# Mutations in a minibinder against the arginine repressor

A leucine near the C-terminus of the arginine repressor stood out at the binding site, forming a small hydrophobic patch with a nearby alanine and another leucine, bordered by glutamates. A 66-residue minibinder faced this patch with two helices. All complexes described here were modelled, so both structures and outcomes are predictions rather than measurements.

Target sequence: MLGKEIGKDQRQKRIQDIILRESVSTQAELVKLLAKEGVQVTQATVSRDINELRLVRVPIGKGRHRYALAQYGGDSDIEEQLARLFQSFVQDVDRGENILVIRTADGHASGVALLLDRWKRDDIVGTLAGEDTIMVVARSTHDGESLMEEFNALMLG

Starting binder: SDADRETLKRMRKRLKKGYEMNLEDLEYDKKYAAGSKSGQEEIKKLEKKMKKIEKFLKKIEKRLAQ

Backbone model:
């Protein structure tokens, strides 16, 4: 019954309203704020909502961050945008020689690939994205090894 | 090569930033979320991630010292 007090669309709209009005740093905080507004949900449900709404955690200074809607393109630092997307949506990276395969949450591959293309790296020949998978073609096996390490760093920091 | 060293330096900078951000998350979750099973699971994920960052940084520092 708890998960049926409010429809998914209405709950997700409430989440968007909350993050616009408040600096929300964790999923637990979001659950609490929803409860204050009479919306009873589990942390697992909020986690799925975050993924579906494409919320990312953005820094707000002094090592703190908050949830915000993902932004693609614009004048901001491309590598920083990639780090946010990698940390929010990339699930795995693997490599064969000069080809890297990136797995994402369903429906997020194209947004990540768009930013990889906009990064304009000489060591990336090109990318191809499906719904949950990106193939990245590196210029050489050495470049593939280096890119693998860089992608892992994007996932961690 | 000079290109490889610059890549390592860029990765070091990013991983150090990631460590600081995850430390802030961990301290917050320990204070406010440790009372629930899902909060305890998140704390464990953060601790594991920070351990991975530490290992990666050690490898990078070793390579830069060469």
């Amino acid at each position: 019954m708890l998960g049926k007090e409010i429809g998914k669309d209405q709950r997700q709209k409430r989440i968007q309203d909350i993050i616009l009005r408040e600096s929300v740093s964790t999923q637990a905080e979001l659950v609490k704020l929803l409860a204050k507004e009479g919306v009873q949900v589990t942390q697992a449900t909020v986690s799925r909502d975050i993924n579906e709404l494409r919320l990312v955690r953005v820094p707000i200074g002094k090592g703190r961050h908050r949830y915000a809607l993902a932004q693609y393109g614009g004048d901001s630092d491309i590598e920083e945008q990639l780090a946010r997307l990698f940390q929010s949506f990339v699930q795995d990276v693997d490599r064969g020689e000069n080809i890297l395969v990136i797995r994402t949450a369903d429906g997020h591959a194209s947004g990540v690939a768009l930013l990889l293309d906009r990064w304009k790296r000489d060591d990336i020949v090109g990318t191809l994205a499906g719904e949950d998978t990106i193939m990245v073609v590196a210029r050489s096996t050495h470049d593939g090894e280096s890119l693998m390490e860089e992608f892992n760093a994007l996932m961690l920091g | 090569s000079d290109a490889d060293r610059e890549t390592l330096k860029r990765m070091r900078k990013r991983l150090k930033k990631g460590y600081e951000m995850n430390l802030e998350d961990l301290e917050y979750d320990k204070k406010y979320a440790a009372g629930s099973k899902s909060g305890q699971e998140e704390i464990k994920k953060l601790e594991k991630k920070m351990k991975k960052i530490e290992k990666f940084l050690k490898k990078i520092e070793k390579r830069l010292a060469q």

At the start, binder L15, K49, K52 and I53 surrounded that leucine, target L156, while binder M11, R14, L15 and F56 covered target A153. Each trial was made from, and compared with, the best design so far, called the reference. Mutations are always in the binder, and residues numbered above 66 always belong to the target.

Trial 1. F56N replaced a ring lying against target E149, N152 and A153, and R63H replaced a salt-bridge partner of E149. Predicted binding was greatly reduced. The model could not place the binder reliably, perhaps because helix 2 lost both hydrophobic cover and a charge pair.

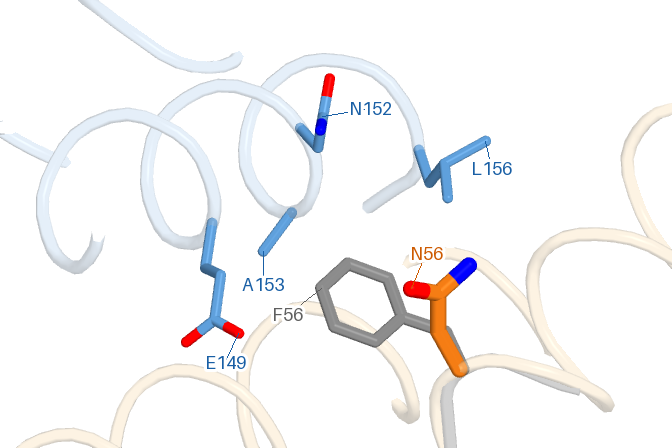
F56N overlaid on the reference pose, with the old side chain gray, the new one orange, and target E149, N152, A153 and L156 blue. In every panel, a dashed line is a polar contact in that particular model; only those that persist from model to model count as bonds in the text.

Trial 2. R14Y changed an arginine that lay across target A153, L154 and G157 and paired with E79 and E80, close to the like-charged R84. M21R changed a residue with no steady contact. The variant came out ahead in the prediction and became the reference. In a shifted pose, Y14 rested against E79, E150, A153 and L154 and hydrogen-bonded to E150. R21 formed a salt bridge with E80 and hydrogen bonds to Q87 and the G157 backbone. A ring plausibly suited the partly hydrophobic patch, with the charge moved to its polar edge, though neither mutation was tested alone.

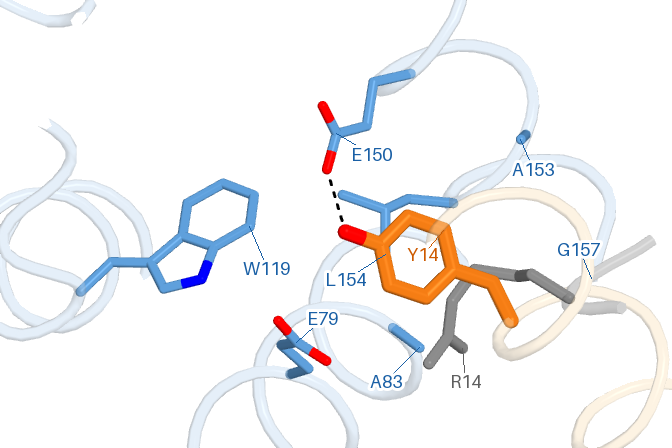
R14Y among target E79, W119, E150, A153 and L154.

Trial 3. Y28F removed a hydroxyl away from the interface, and F56M replaced the ring now touching target A153 and L156. Predicted binding was essentially unchanged, and the reference stayed. The pose shifted and M56 held only L156, suggesting that a flexible hydrophobic chain could stand in for the ring.

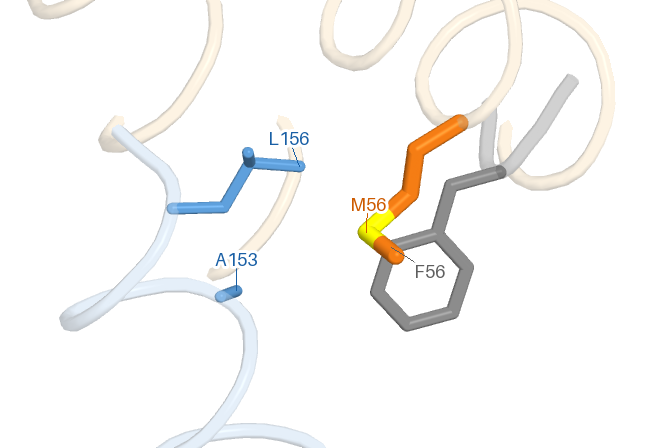
F56M beside target A153 and L156.

Trial 4. T7S trimmed a threonine resting on target E150, and K49I replaced a lysine lying along L156. The pair was expected to hurt. S7 hydrogen-bonded to E150, but binder Y14 lost its packing there and I49 only grazed L156. The new bond probably did not repay the lost packing.

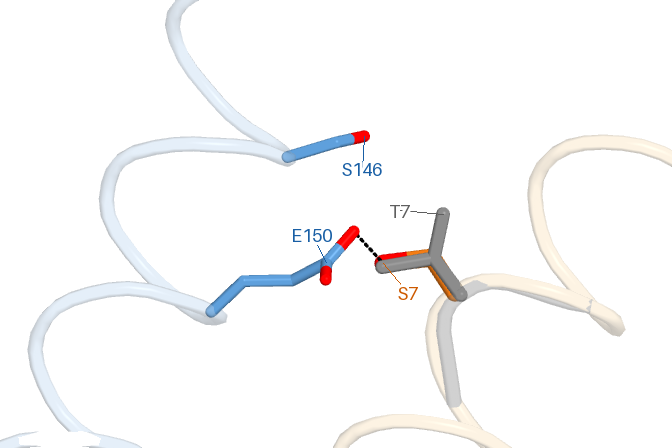
T7S near target S146 and E150, with the old binder overlaid on the new pose.

Trial 5. R10Q removed the charge paired with target E150, Y14F removed the hydroxyl bonded to it, and D25S shortened a residue touching target K62. By the model, this variant was far less likely to bind. No dependable pose emerged, possibly because these polar links to E150 were lost together.

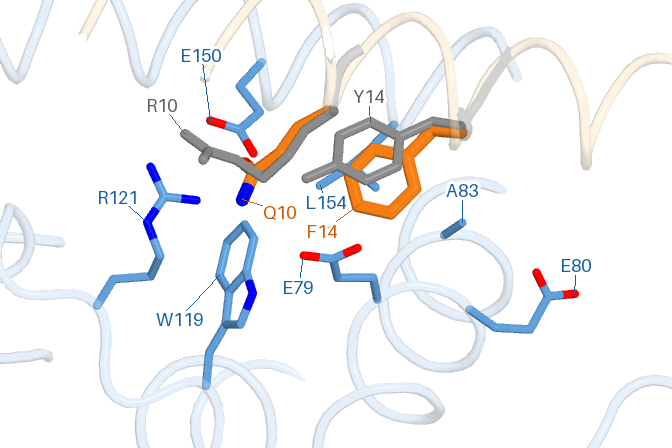
Y14F and R10Q on the reference pose, near target E79, R121, E150 and L154.

Trial 6. D4E lengthened an aspartate hydrogen-bonded to target H142. It came with Y28F, off the interface, and F56M, over A153 and L156. The prediction came out about level, so none was kept. In the shifted pose, E4 lost H142, M56 only brushed L156, and binder Y14 left A153. The H142 bond therefore seemed dispensable.

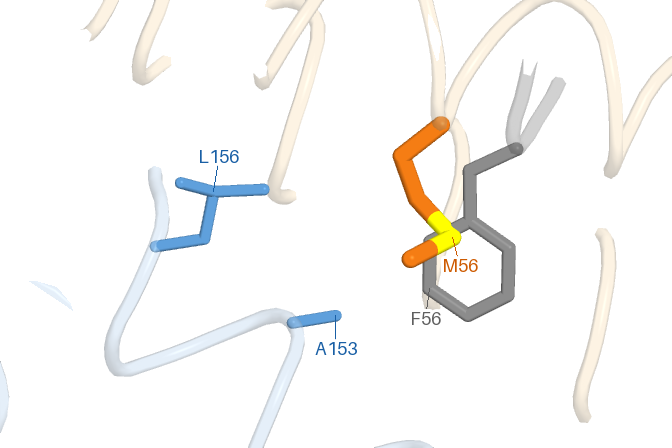
F56M with target A153 and L156.

Trial 7. Y28F and A33L altered positions without steady target contacts, while F56M again replaced the ring on A153 and L156. Predicted binding hardly changed, and the reference stood. The pose moved, M56 touched L156, and F28 and L33 stayed clear of the target, which may explain the neutral result.

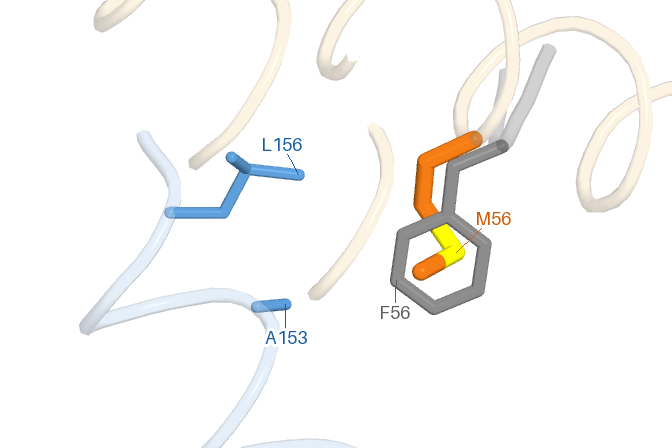
F56M next to target A153 and L156.

Trial 8. T7H and R10G changed residues contacting target E150, and F56V shrank the side chain over A153 and L156. Together they were predicted to destabilize the complex severely. The binder's placement became uncertain. Glycine cannot form a salt bridge, and both glycine and valine are poor helix formers, so the fold may also have suffered.

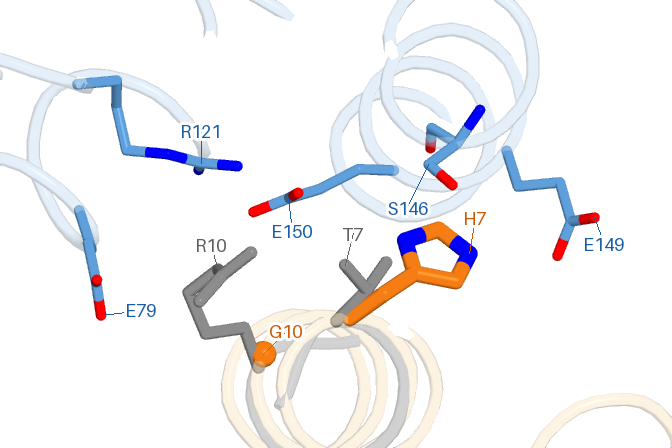
T7H and R10G on the reference pose, facing target E79, R121, E149 and E150.

Trial 9. L15W and F56L changed residues covering target A153 and L156, and K49Q changed another neighbour of L156. The variant fell far behind in the prediction. It had no reliable pose. Tryptophan may have been too bulky for the centre of the interface, but its effect was not isolated.

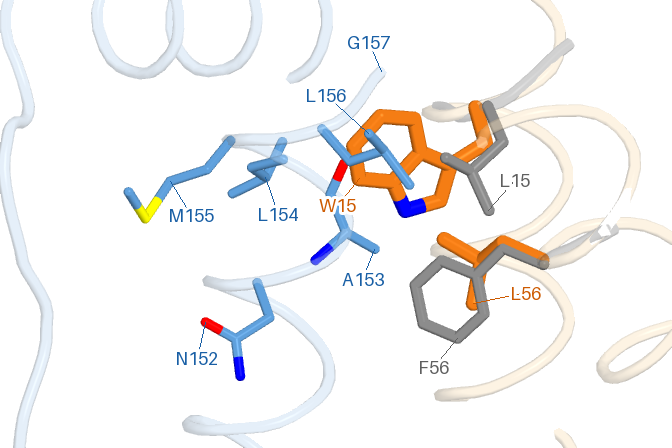
L15W and F56L on the reference pose, along target N152 to G157.

Trial 10. D25L, D29A and L46R replaced residues that respectively touched, salt-bridged and grazed target K62. They were expected neither to help nor to hurt, and were not kept. The pose shifted, none of the new residues held the target, and binder R21 lost its bridge to E80. The contacts with target K62 were probably peripheral.

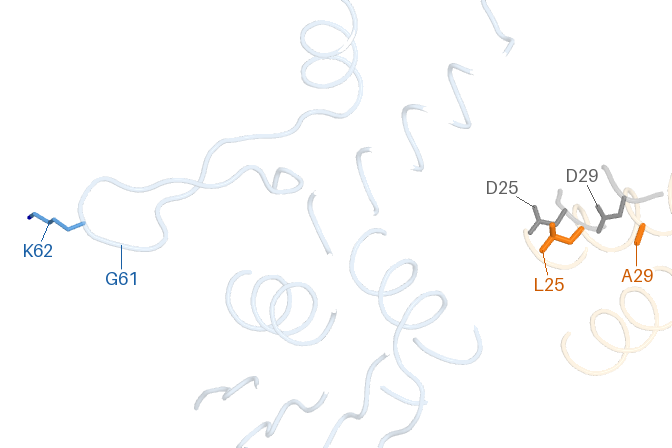
D25L and D29A near target G61 and K62.

Trial 11. G18L added a side chain where glycine just reached target G157, and K49T shortened the lysine on L156. Predicted binding dropped sharply. The model settled on no clear pose. Leucine may have blocked the close approach of helix 1, while threonine may have fallen short of L156.

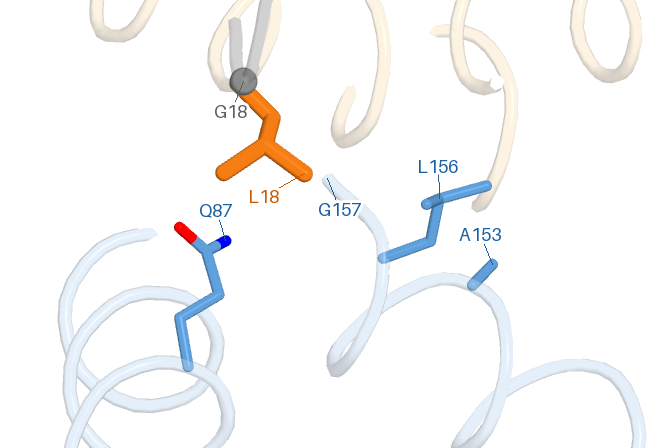
G18L on the reference pose, near target Q87, A153, L156 and G157.

Trial 12. T7Q lengthened the residue against target E150, and I53W enlarged one against L156. The model made binding much less likely. With no trustworthy pose to inspect, crowding at either position was only a plausible explanation.

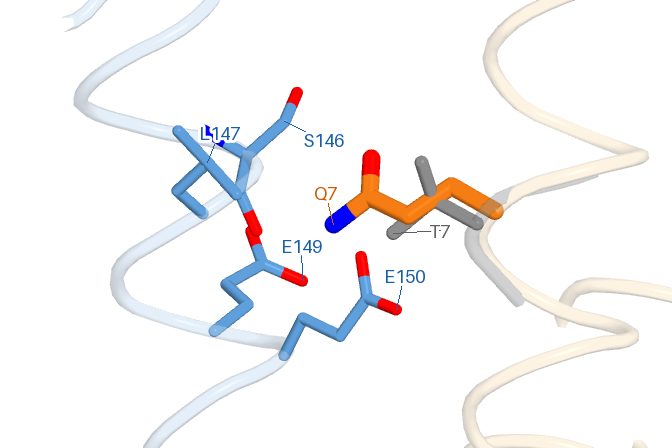
T7Q on the reference pose, beside target S146, L147, E149 and E150.

Trial 13. K17R and G18M replaced residues in light contact with target E80 and G157, respectively. They were expected to hurt badly. The binder could not be placed with confidence. Since K17R kept its charge, added bulk at position 18 seemed the likelier cause, consistent with trial 11.

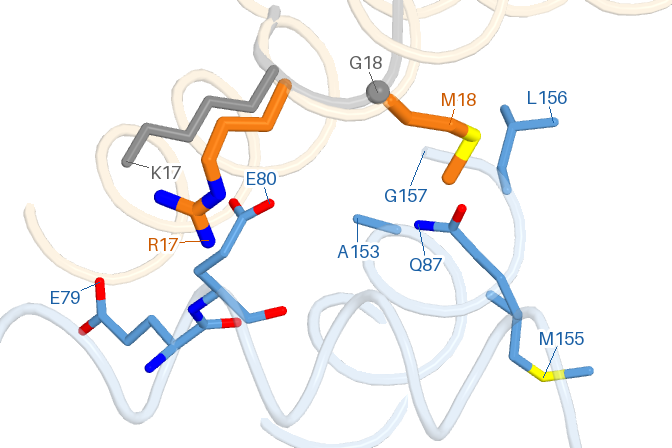
G18M and K17R on the reference pose, near target E80, Q87, L156 and G157.

Trial 14. Y14M replaced the ring contacting target E79, E150, A153 and L154, and K49Y replaced the lysine on L156. Predicted binding was heavily reduced. No convincing pose remained. Methionine lacks tyrosine's flat face and hydroxyl, which could account for this, although a ring at position 49 may also have fitted poorly.

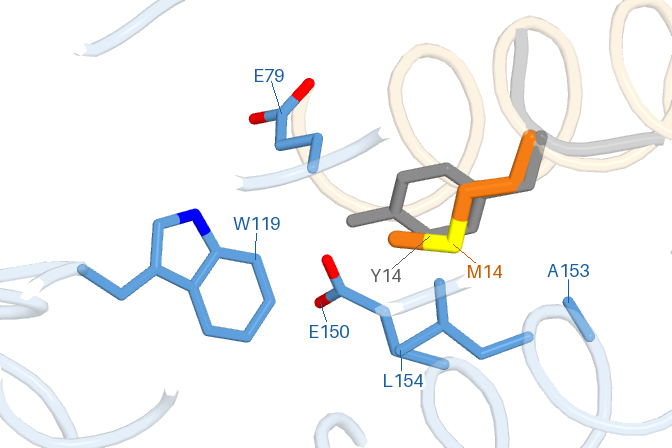
Y14M on the reference pose, among target E79, W119, E150, A153 and L154.

Trial 15. N22A shortened a residue grazing target G157, A33L changed one off the interface, and F56M replaced the ring on A153 and L156. Predicted binding improved, and the variant became the reference. M56 touched both A153 and L156, A22 and L33 made no steady contact, and binder R21 lost its bridge to E80. These contacts did not explain the gain. Alanine may have steadied helix 1, but the neutral trial 7 differed at both positions 22 and 28, so N22A was not isolated.

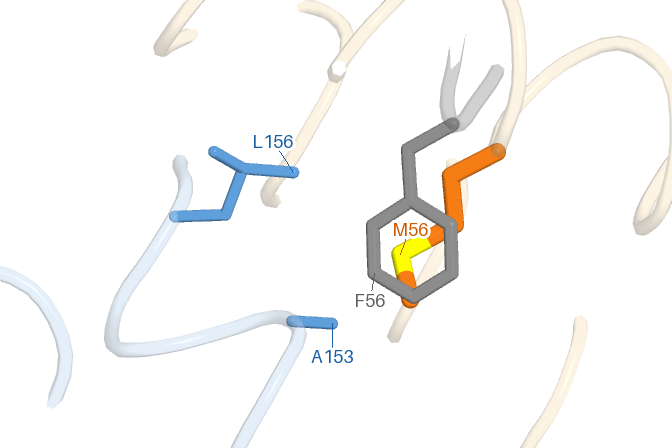
F56M alongside target A153 and L156.

Trial 16. R10D reversed the charge paired with target E150, L15Q made the residue over A153 and L156 polar, and K52M replaced a lysine on L156. The set was predicted to destabilize the complex greatly. No reliable pose was found. Repulsion from the target's glutamates and burial of a polar amide were both likely costs.

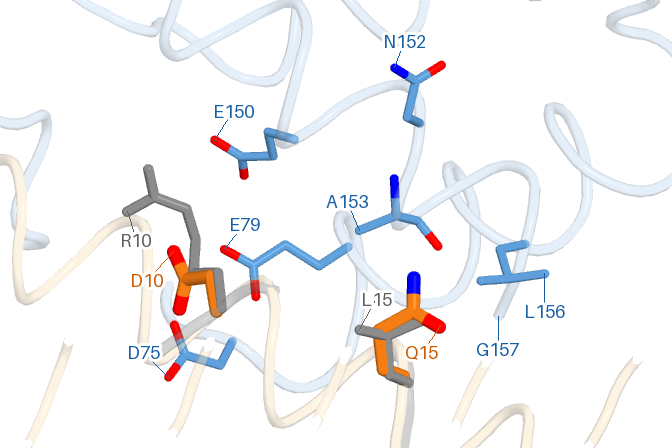
R10D and L15Q on the reference pose, near target E79, E150, A153 and L156.

The best design came from trial 15 and carried R14Y, M21R, N22A, A33L and F56M. By the model, it was far more likely to bind than the start, although its interface was predicted with only moderate confidence.

Final binder: SDADRETLKRMRKYLKKGYERALEDLEYDKKYLAGSKSGQEEIKKLEKKMKKIEKMLKKIEKRLAQ

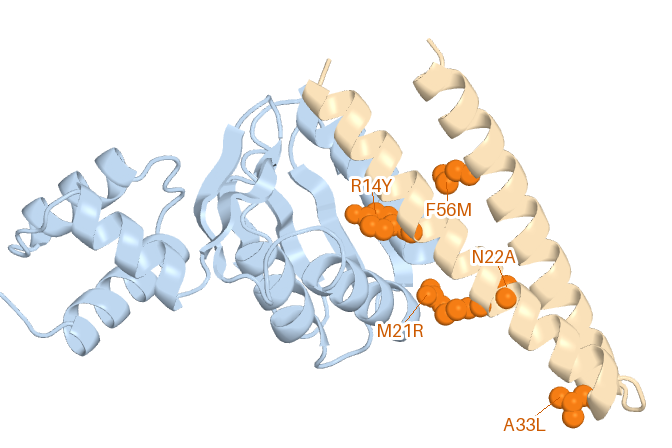
The final complex, with the target pale blue, the binder pale orange, and side chains that differ from the start as orange spheres.

The predictions favored snug hydrophobic cover of target A153 and L156, supplied by binder M11, L15, I53, phenylalanine or methionine at 56, and the long stems of K49 and K52. They also favored tyrosine at 14, packing on the patch while bonding to E150, together with arginine at 21 reaching Q87 and G157. Along the acidic border, the best design kept T7 against E150 and positive charges at 10, 17 and 63. Contacts with target H142 and K62 appeared optional.

The disfavored variants carried bulky residues at 18, tryptophan at 15 or 53, polar residues at 15 or 56, or replacements of T7, R10, Y14 or K49. All of these came in combination with other mutations, so each is a caution drawn from the predictions and not an isolated effect.